# Minibinder variants against a DUF2226 domain-containing protein

The target is a DUF2226 domain-containing protein from Euryarchaeota.

Target sequence: MLLLKNKPLVQNLKSNYVRIEELILEMKEKKLTGFIEVKLKNSKDVLLYNSGKVVKVLRIDHDVHITDKNSVVFDLVRVGAVFSVYEMKENFVKMILFSIENEPMYKNLTTEFIDIRKLMKKLQKDEFNGVIHVYSSDCEGGILMESGLPSESVYVEKDIIEEGAEALENIVRESERRIANVDVFTDKKKK

Starting minibinder: MSKEEIEFQLKLMIRYIKRKLPELFAKFLENGGPTLEDLKEFQEFLEEVKEMFQDLYEEIWKN

This is the structural model for those sequences.
Amino acid sequence: MLLLKNKPLVQNLKSNYVRIEELILEMKEKKLTGFIEVKLKNSKDVLLYNSGKVVKVLRIDHDVHITDKNSVVFDLVRVGAVFSVYEMKENFVKMILFSIENEPMYKNLTTEFIDIRKLMKKLQKDEFNGVIHVYSSDCEGGILMESGLPSESVYVEKDIIEEGAEALENIVRESERRIANVDVFTDKKKK
Amino acid sequence: MSKEEIEFQLKLMIRYIKRKLPELFAKFLENGGPTLEDLKEFQEFLEEVKEMFQDLYEEIWKN
């Protein structure tokens, strides 16, 4: 899951002197696009924002679960939490939403058996709306497709984050250099 | 902690107080005056704010 932390707004606010409700309201007023991370001892919660509105709440432990902001607010003072806020482009928020709201339409693909270039040509022909997620042990990438065209891409290797055409080039190049996993997600709202 | 960070955290603390204080006072005006439980809730709020400020103050001077 591509939660990008390269544009921090605030980091490491502690729940003993910050109430999450006020942080939520502040990010609404600032019209945040990105996320609030609530770090707990053995888990974390993520409040995904688009233009100041919380669009999804995730609980991350061993797995990713969808929850709501009321469950995040409960009892944070007692358990101790650390809050951080990151800006992230709307297209990257959208990529995350595609992957958490849907089962993959294609799963268990590897670049051993598929060619990313050919997959993108097929999806272009189909006027696909969704996300291609390409990942290995060393790197992770996402391609947002809108009406069959790549409107946004991101590539992450270690702590280096690339965006746009350069990211797309790196996703394709790394898929040709190594065996990577490929998941393809589409919007459930397309019925 | 930078000046900007201190100001932001103080802004959030002030926002919390501005939200909670009217809620607590509205309870005092119901039924012609505060109950013992209303006064206890108000005292608990004051202790909470005191503790929040003490913790922030310690964090500011820790660094």

All structures and binding outcomes here are computed predictions, and none has been checked by experiment.

## The target's loop and neighbouring strand

The first variant carries L56F, in the binder's second helix, and predicted binding is improved. Leucine and phenylalanine both rest against Y17 in a target loop, but an aromatic ring probably offers the tyrosine a broader surface. The first helix also adjusts: binder M13 reaches target Y17, binder Q9 moves from Y17 to target V18, and binder R15 gains a hydrogen bond to the backbone of target E22. This variant becomes the running best.

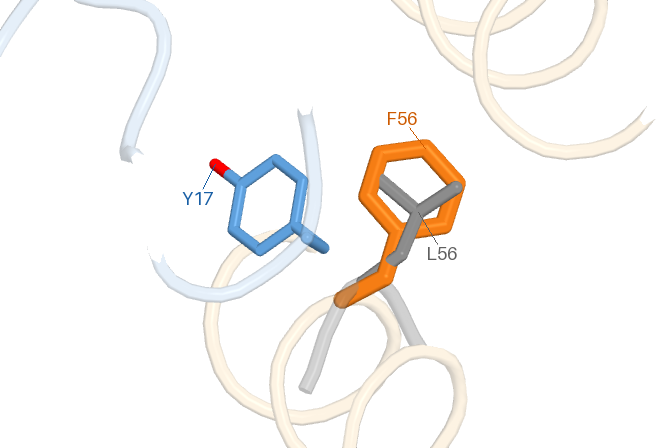
L56F beside target Y17, with the old side chain in gray, the new one in orange and the target's residues in blue. Dashes in these pictures mark polar contacts in a single prediction; the discussion ignores those that don't recur across predictions.

E5N, near the start of the first helix, reduces predicted binding. The glutamate has no lasting contact with the target, and the asparagine only grazes strand residues V10, Q11 and L13. These contacts do not explain the drop, although asparagine's weaker preference for helices may contribute. E5 stays.

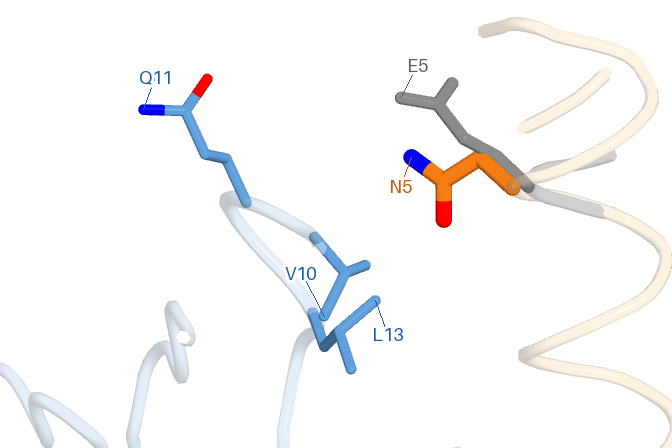
E5N with target V10, Q11 and L13.

Predicted binding is also reduced by E48Q, in the second helix. Binder E48 forms a salt bridge with R19 in the target's loop, whereas glutamine only brushes that arginine. Since the two side chains are nearly the same size, the negative charge is probably what counts. The change is dropped.

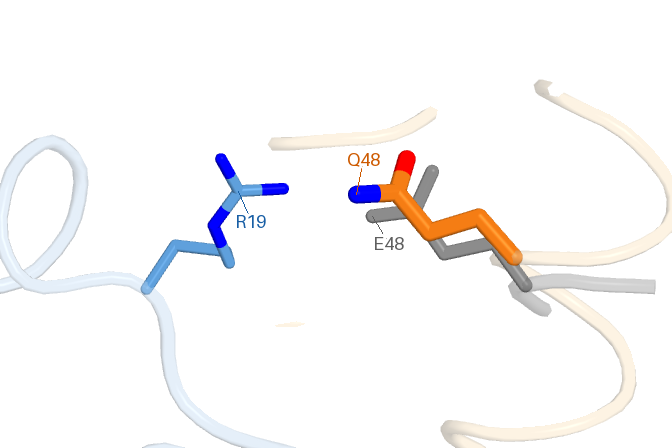
E48Q beside target R19.

## The first helix against the target's helix

With L12K, predicted binding is greatly reduced. Binder L12 lies in the middle of the first helix, against E22, L23 and E26 of the target's helix. With lysine there, the binder can no longer be placed reliably on the target. The nearby glutamates might seem to invite a positive charge, but the leucine probably fits against L23 and their nonpolar stems, where a charge would be costly to bury. L12 is kept.

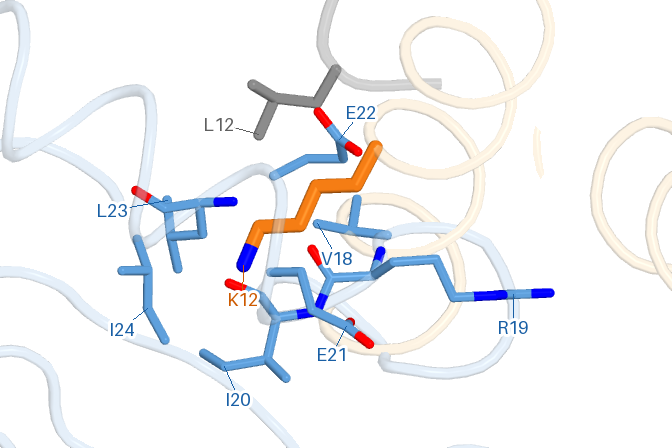
L12K laid onto the earlier design's pose, with target residues including V18, E22 and L23.

The next variant pairs F8R in the first helix with D55Q in the second, and predicted binding is sharply reduced. Binder F8 covers target V10, L23 and E26, of which arginine retains only V10. Binder Q55 stays against target N16 and adds a hydrogen bond to it. Elsewhere, binder K11 and R15 lose their salt bridges to target E26, and R15 loses its hydrogen bond to the E22 backbone. A charge on a partly hydrophobic patch is a plausible cause, but the two changes cannot be separated. Neither is kept.

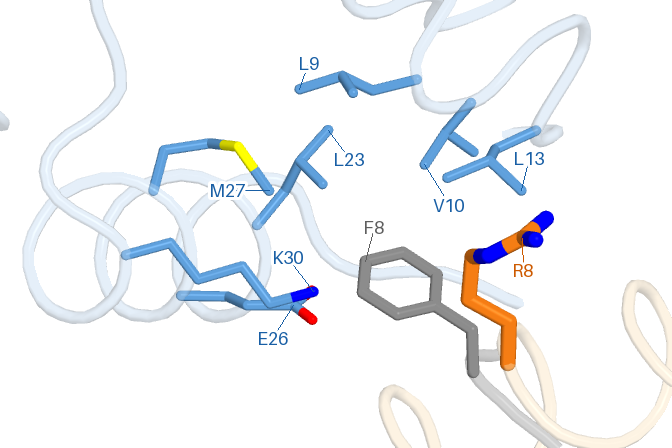
F8R with target residues including V10, L23 and E26.

R15E reverses a charge in the first helix, and predicted binding is greatly reduced. Binder R15 forms salt bridges with target E22, E26 and E29, in addition to its backbone hydrogen bond. The glutamate variant yields no dependable model of the complex, most likely because an acidic side chain is repelled by this acidic face. The running best keeps R15.

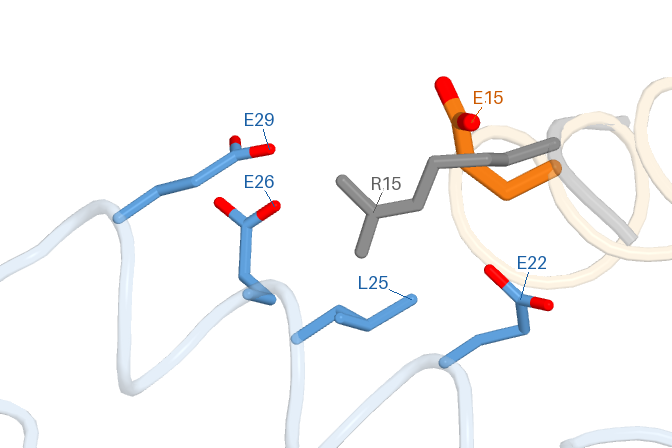
R15E laid onto the earlier design's pose, with target E22, L25, E26 and E29.

Combining F8K with D55Q leaves predicted binding much reduced. Like arginine, lysine at position 8 touches target V10 but gives up L23 and E26. Binder Q55 again hydrogen-bonds to target N16, and binder R15 again loses its E26 salt bridge and its bond to the E22 backbone. The pattern suggests that position 8 disfavors a positive charge, though D55Q is present both times and may share the responsibility. Both changes are discarded.

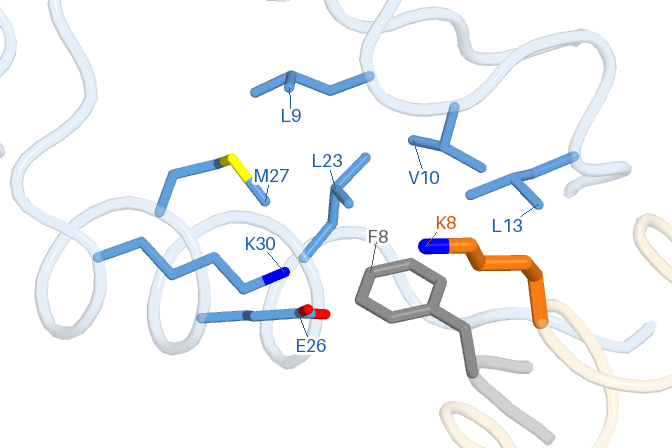
F8K with target residues including V10, L23 and E26.

## The binder's N-terminal turns

Q9S, in the first helix, improves predicted binding. The glutamine leans on target L13 and V18, while the smaller serine sits against target Y17. Its neighbour, binder F8, now also reaches target L13 and M27. One reading is that a shorter side chain lets the helix settle more snugly onto the hydrophobic surface. Q9S joins L56F in the running best.

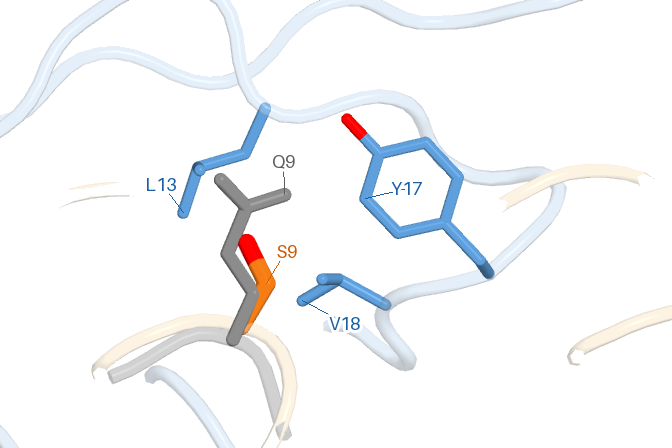
Q9S with target L13, Y17 and V18.

E4K and F8L come together, and predicted binding is improved again. Binder E4 has no persistent partner, and K4 only skims target L9 and V10. Binder L8 keeps target V10 and E26 but lacks the phenylalanine's reach to L13, L23 and M27. Meanwhile, binder E5 comes to rest on target V10 and Q11 and hydrogen-bonds to the Q11 backbone. The smaller residue at position 8 may let the end of the helix approach the strand, but neither change can be credited alone. Both are carried forward.

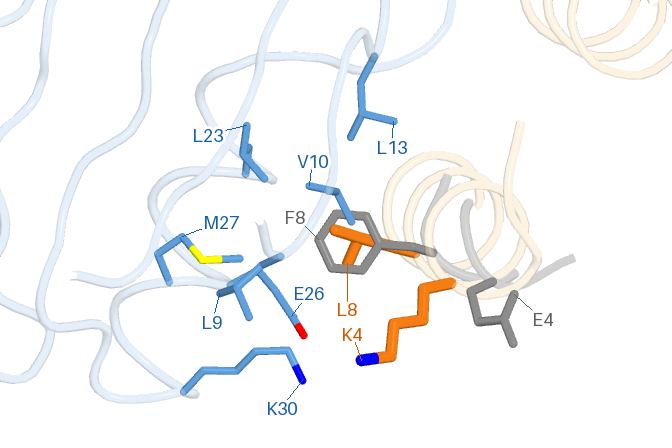
F8L and E4K with target residues including L9, V10, L23 and E26.

## The acidic face and the binder's periphery

Predicted binding is reduced with R15I. In the running best, binder R15 bridges to target E22, E26 and E29, bonds to the E22 backbone and lies along target L25. Isoleucine makes only glancing contact with E22 and E26. The loss is milder than that seen with glutamate, which fits the idea that a neutral residue forfeits the attraction while an acidic one adds repulsion. R15 remains.

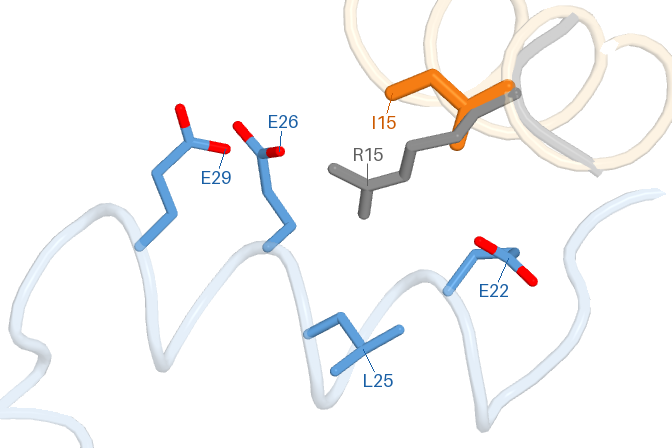
R15I with target E22, L25, E26 and E29.

At the binder's C-terminus, N63S leaves predicted binding essentially unchanged. Neither asparagine nor serine engages the target from this terminal loop, so the swap has little to act on. It is not adopted.

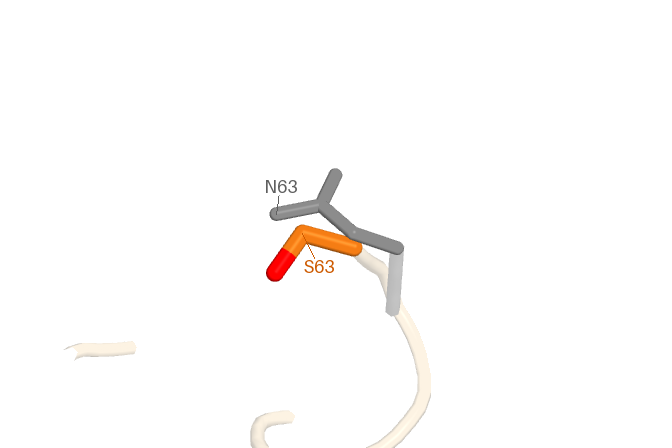
N63S, with no target residue near enough to be drawn.

When L12K is paired with D55N, predicted binding is greatly reduced. Binder L12 sits against target E22, L23 and E26, and binder D55 against target N16, but the variant has no trustworthy bound arrangement to compare with these. L12K alone had the same effect on an earlier running best, so it is probably sufficient here, and little can be learned about D55N. The pair is set aside.

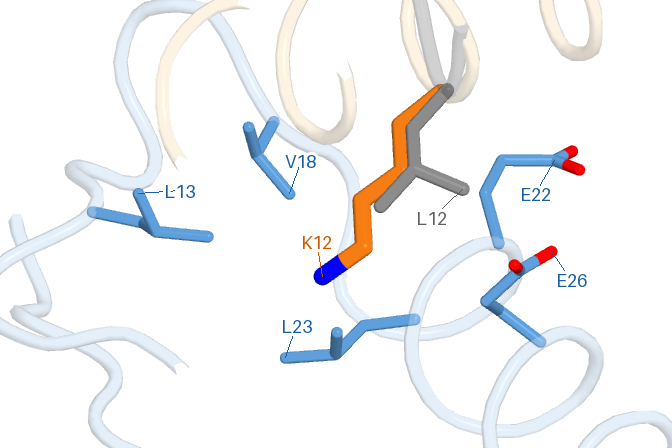
L12K laid onto the earlier design's pose, with target L13, V18, E22, L23 and E26.

L29I in the first helix and E51Q in the second together leave predicted binding about the same. Neither position holds a contact with the target before or after. The result for E51Q, set beside E48Q, suggests that an acid on this helix matters when it has a partner. The running best stands.

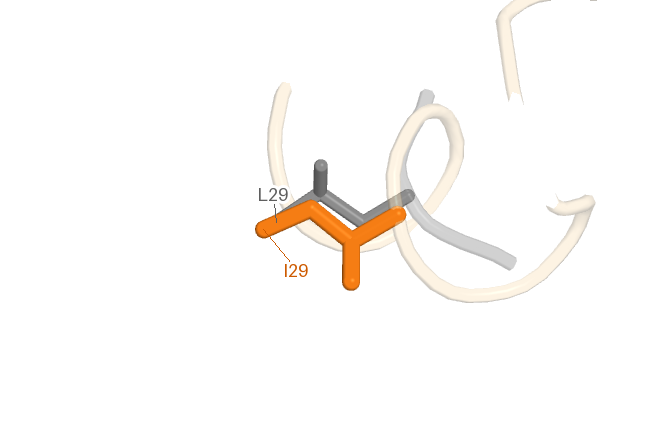
L29I, with no target residue within drawing range.

Predicted binding is practically unchanged by E59D, late in the second helix. Both acids lie against target K14 and Y17 and form a salt bridge with K14. Aspartate adds a hydrogen bond to Y17, and binder K62 is no longer near the similarly charged target K14, but these apparent gains bring no clear benefit. Either length of acid seems to serve, and E59 is retained.

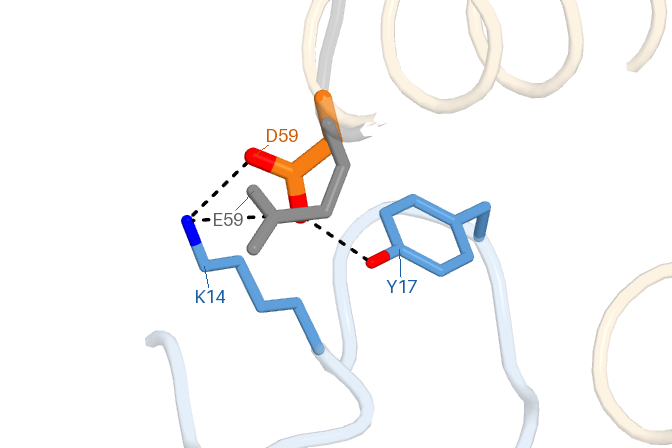
E59D with target K14 and Y17.

## Positions facing the target's helix and loop

L8M makes no appreciable difference to predicted binding. Methionine meets target V10 and E26 just as leucine does, consistent with a site that accepts either medium-sized nonpolar side chain. Binder K4 gains contact with target L9 and hydrogen bonds to the backbone of target P8 and L9, without a net advantage. L8 stays.

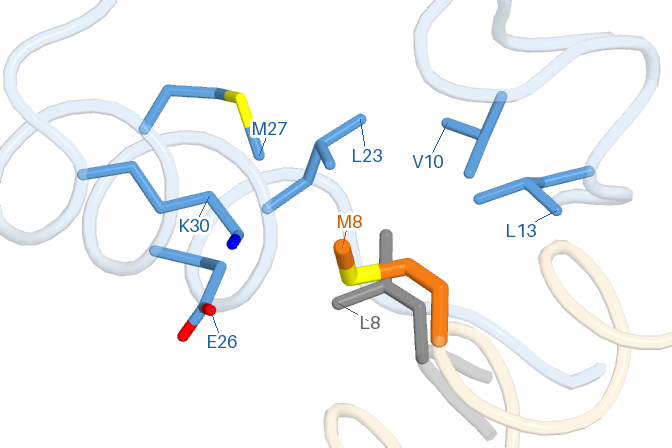
L8M with target residues including V10, L23 and E26.

With L12G, predicted binding is severely reduced. Leucine's contacts with target E22, L23 and E26 shrink to a faint touch on E22. Binder L8 picks up target L23 and binder K11 bridges to target E29, but these do not compensate, and binder E5 no longer rests on target Q11. Glycine probably leaves a hollow and may also loosen the helix. Together with the lysine variants, this suggests that position 12 needs nonpolar bulk. The leucine is kept.

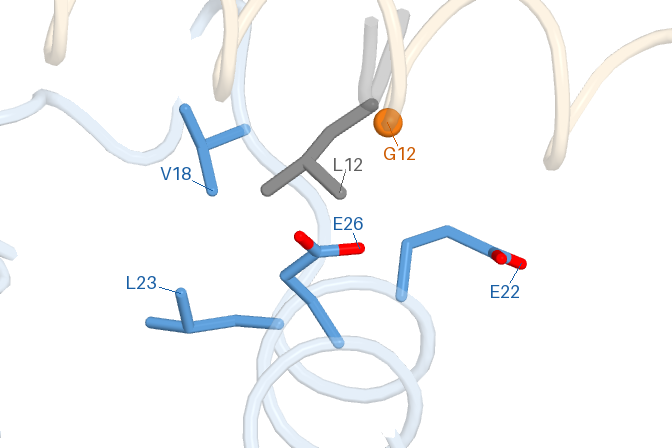
L12G with target V18, E22, L23 and E26.

F56W enlarges the aromatic side chain in the second helix, and predicted binding is effectively unchanged. Tryptophan rests on target Y17 as phenylalanine does, and binder M1 also comes into contact with that tyrosine. Phenylalanine appears to supply as much ring surface as is useful here, so F56 remains.

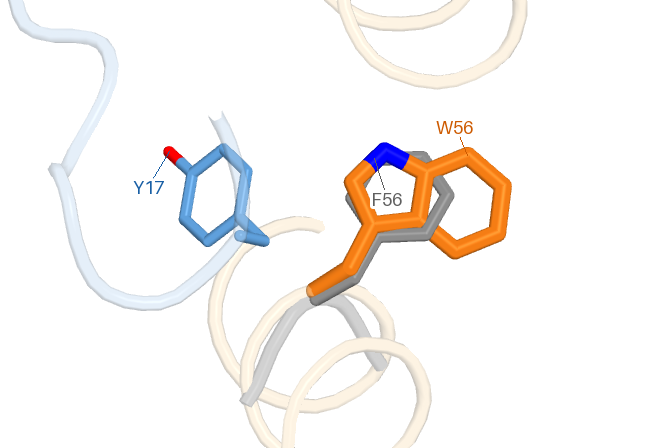
F56W beside target Y17.

Y16Q in the first helix, combined with D55I in the second, reduces predicted binding. Binder Y16 lies against target R19 and E22, and glutamine keeps only E22. Isoleucine at position 55 maintains contact with target N16 and adds Y17, while binder R15 comes away from target L25. Losing the aromatic ring beside the target's arginine may be the cost, but the effect of D55I is not isolated. Neither change is carried forward.

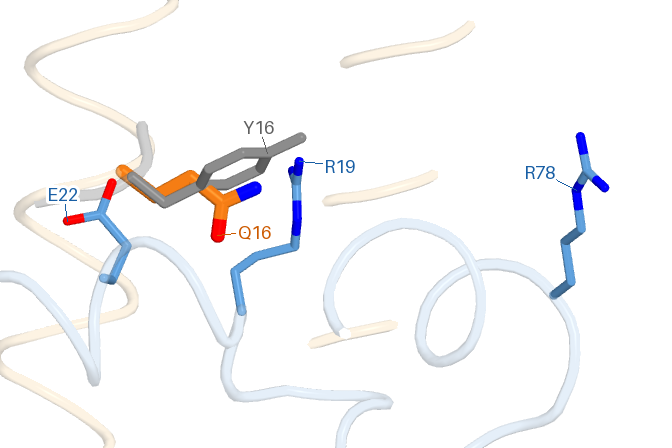
Y16Q with target R19, E22 and R78.

## The whole interface

The best design overall carries E4K, F8L, Q9S and L56F. Its predicted binding is greatly improved over the start, and its interface is modelled with confidence.

Final minibinder: MSKKEIELSLKLMIRYIKRKLPELFAKFLENGGPTLEDLKEFQEFLEEVKEMFQDFYEEIWKN

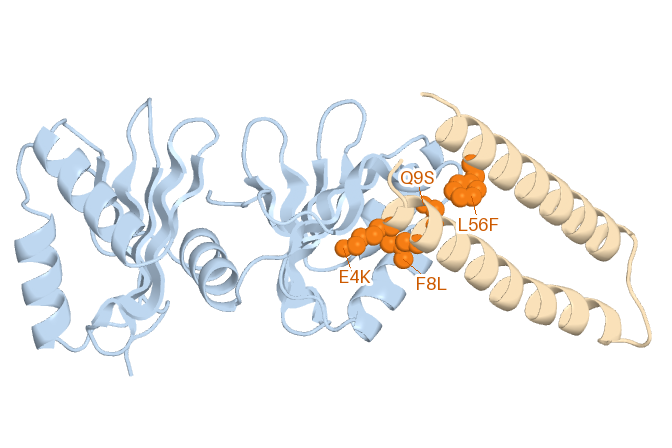
The whole final complex, with the target in pale blue, the binder in pale orange and the side chains that differ from the start as orange spheres.

Against the target's helix, the predictions favor a nonpolar anchor with positive charge beside it. Binder L12 supplies the anchor at target E22, L23 and E26, and binder R15 pairs with target E22, E26 and E29. Binder K11 and R19 add salt bridges to target E26 and E22, respectively, though neither position is varied.

Toward the target's strand, the predictions favor a small residue at binder position 9, and leucine or methionine at position 8 against target V10. Leucine's advantage over phenylalanine is seen only in company with E4K. Binder E5, which bonds to the backbone of target Q11 in the final design, is preferred to asparagine.

Around the target's loop, they favor phenylalanine or tryptophan at binder position 56 against target Y17, a tyrosine also flanked by binder S9, M13 and M52. Binder position 48 prefers an acid for target R19, and either acid at position 59 pairs with target K14. Binder positions 29, 51 and 63 tolerate the conservative changes tried.

The clearest things to avoid, by these predictions, are lysine or glycine at binder position 12, an acidic or nonpolar replacement for R15, and loss of the charge on E48. Positive charge at position 8 and removal of the Y16 ring also look unfavorable, with less certainty, because each appears only alongside a change at position 55.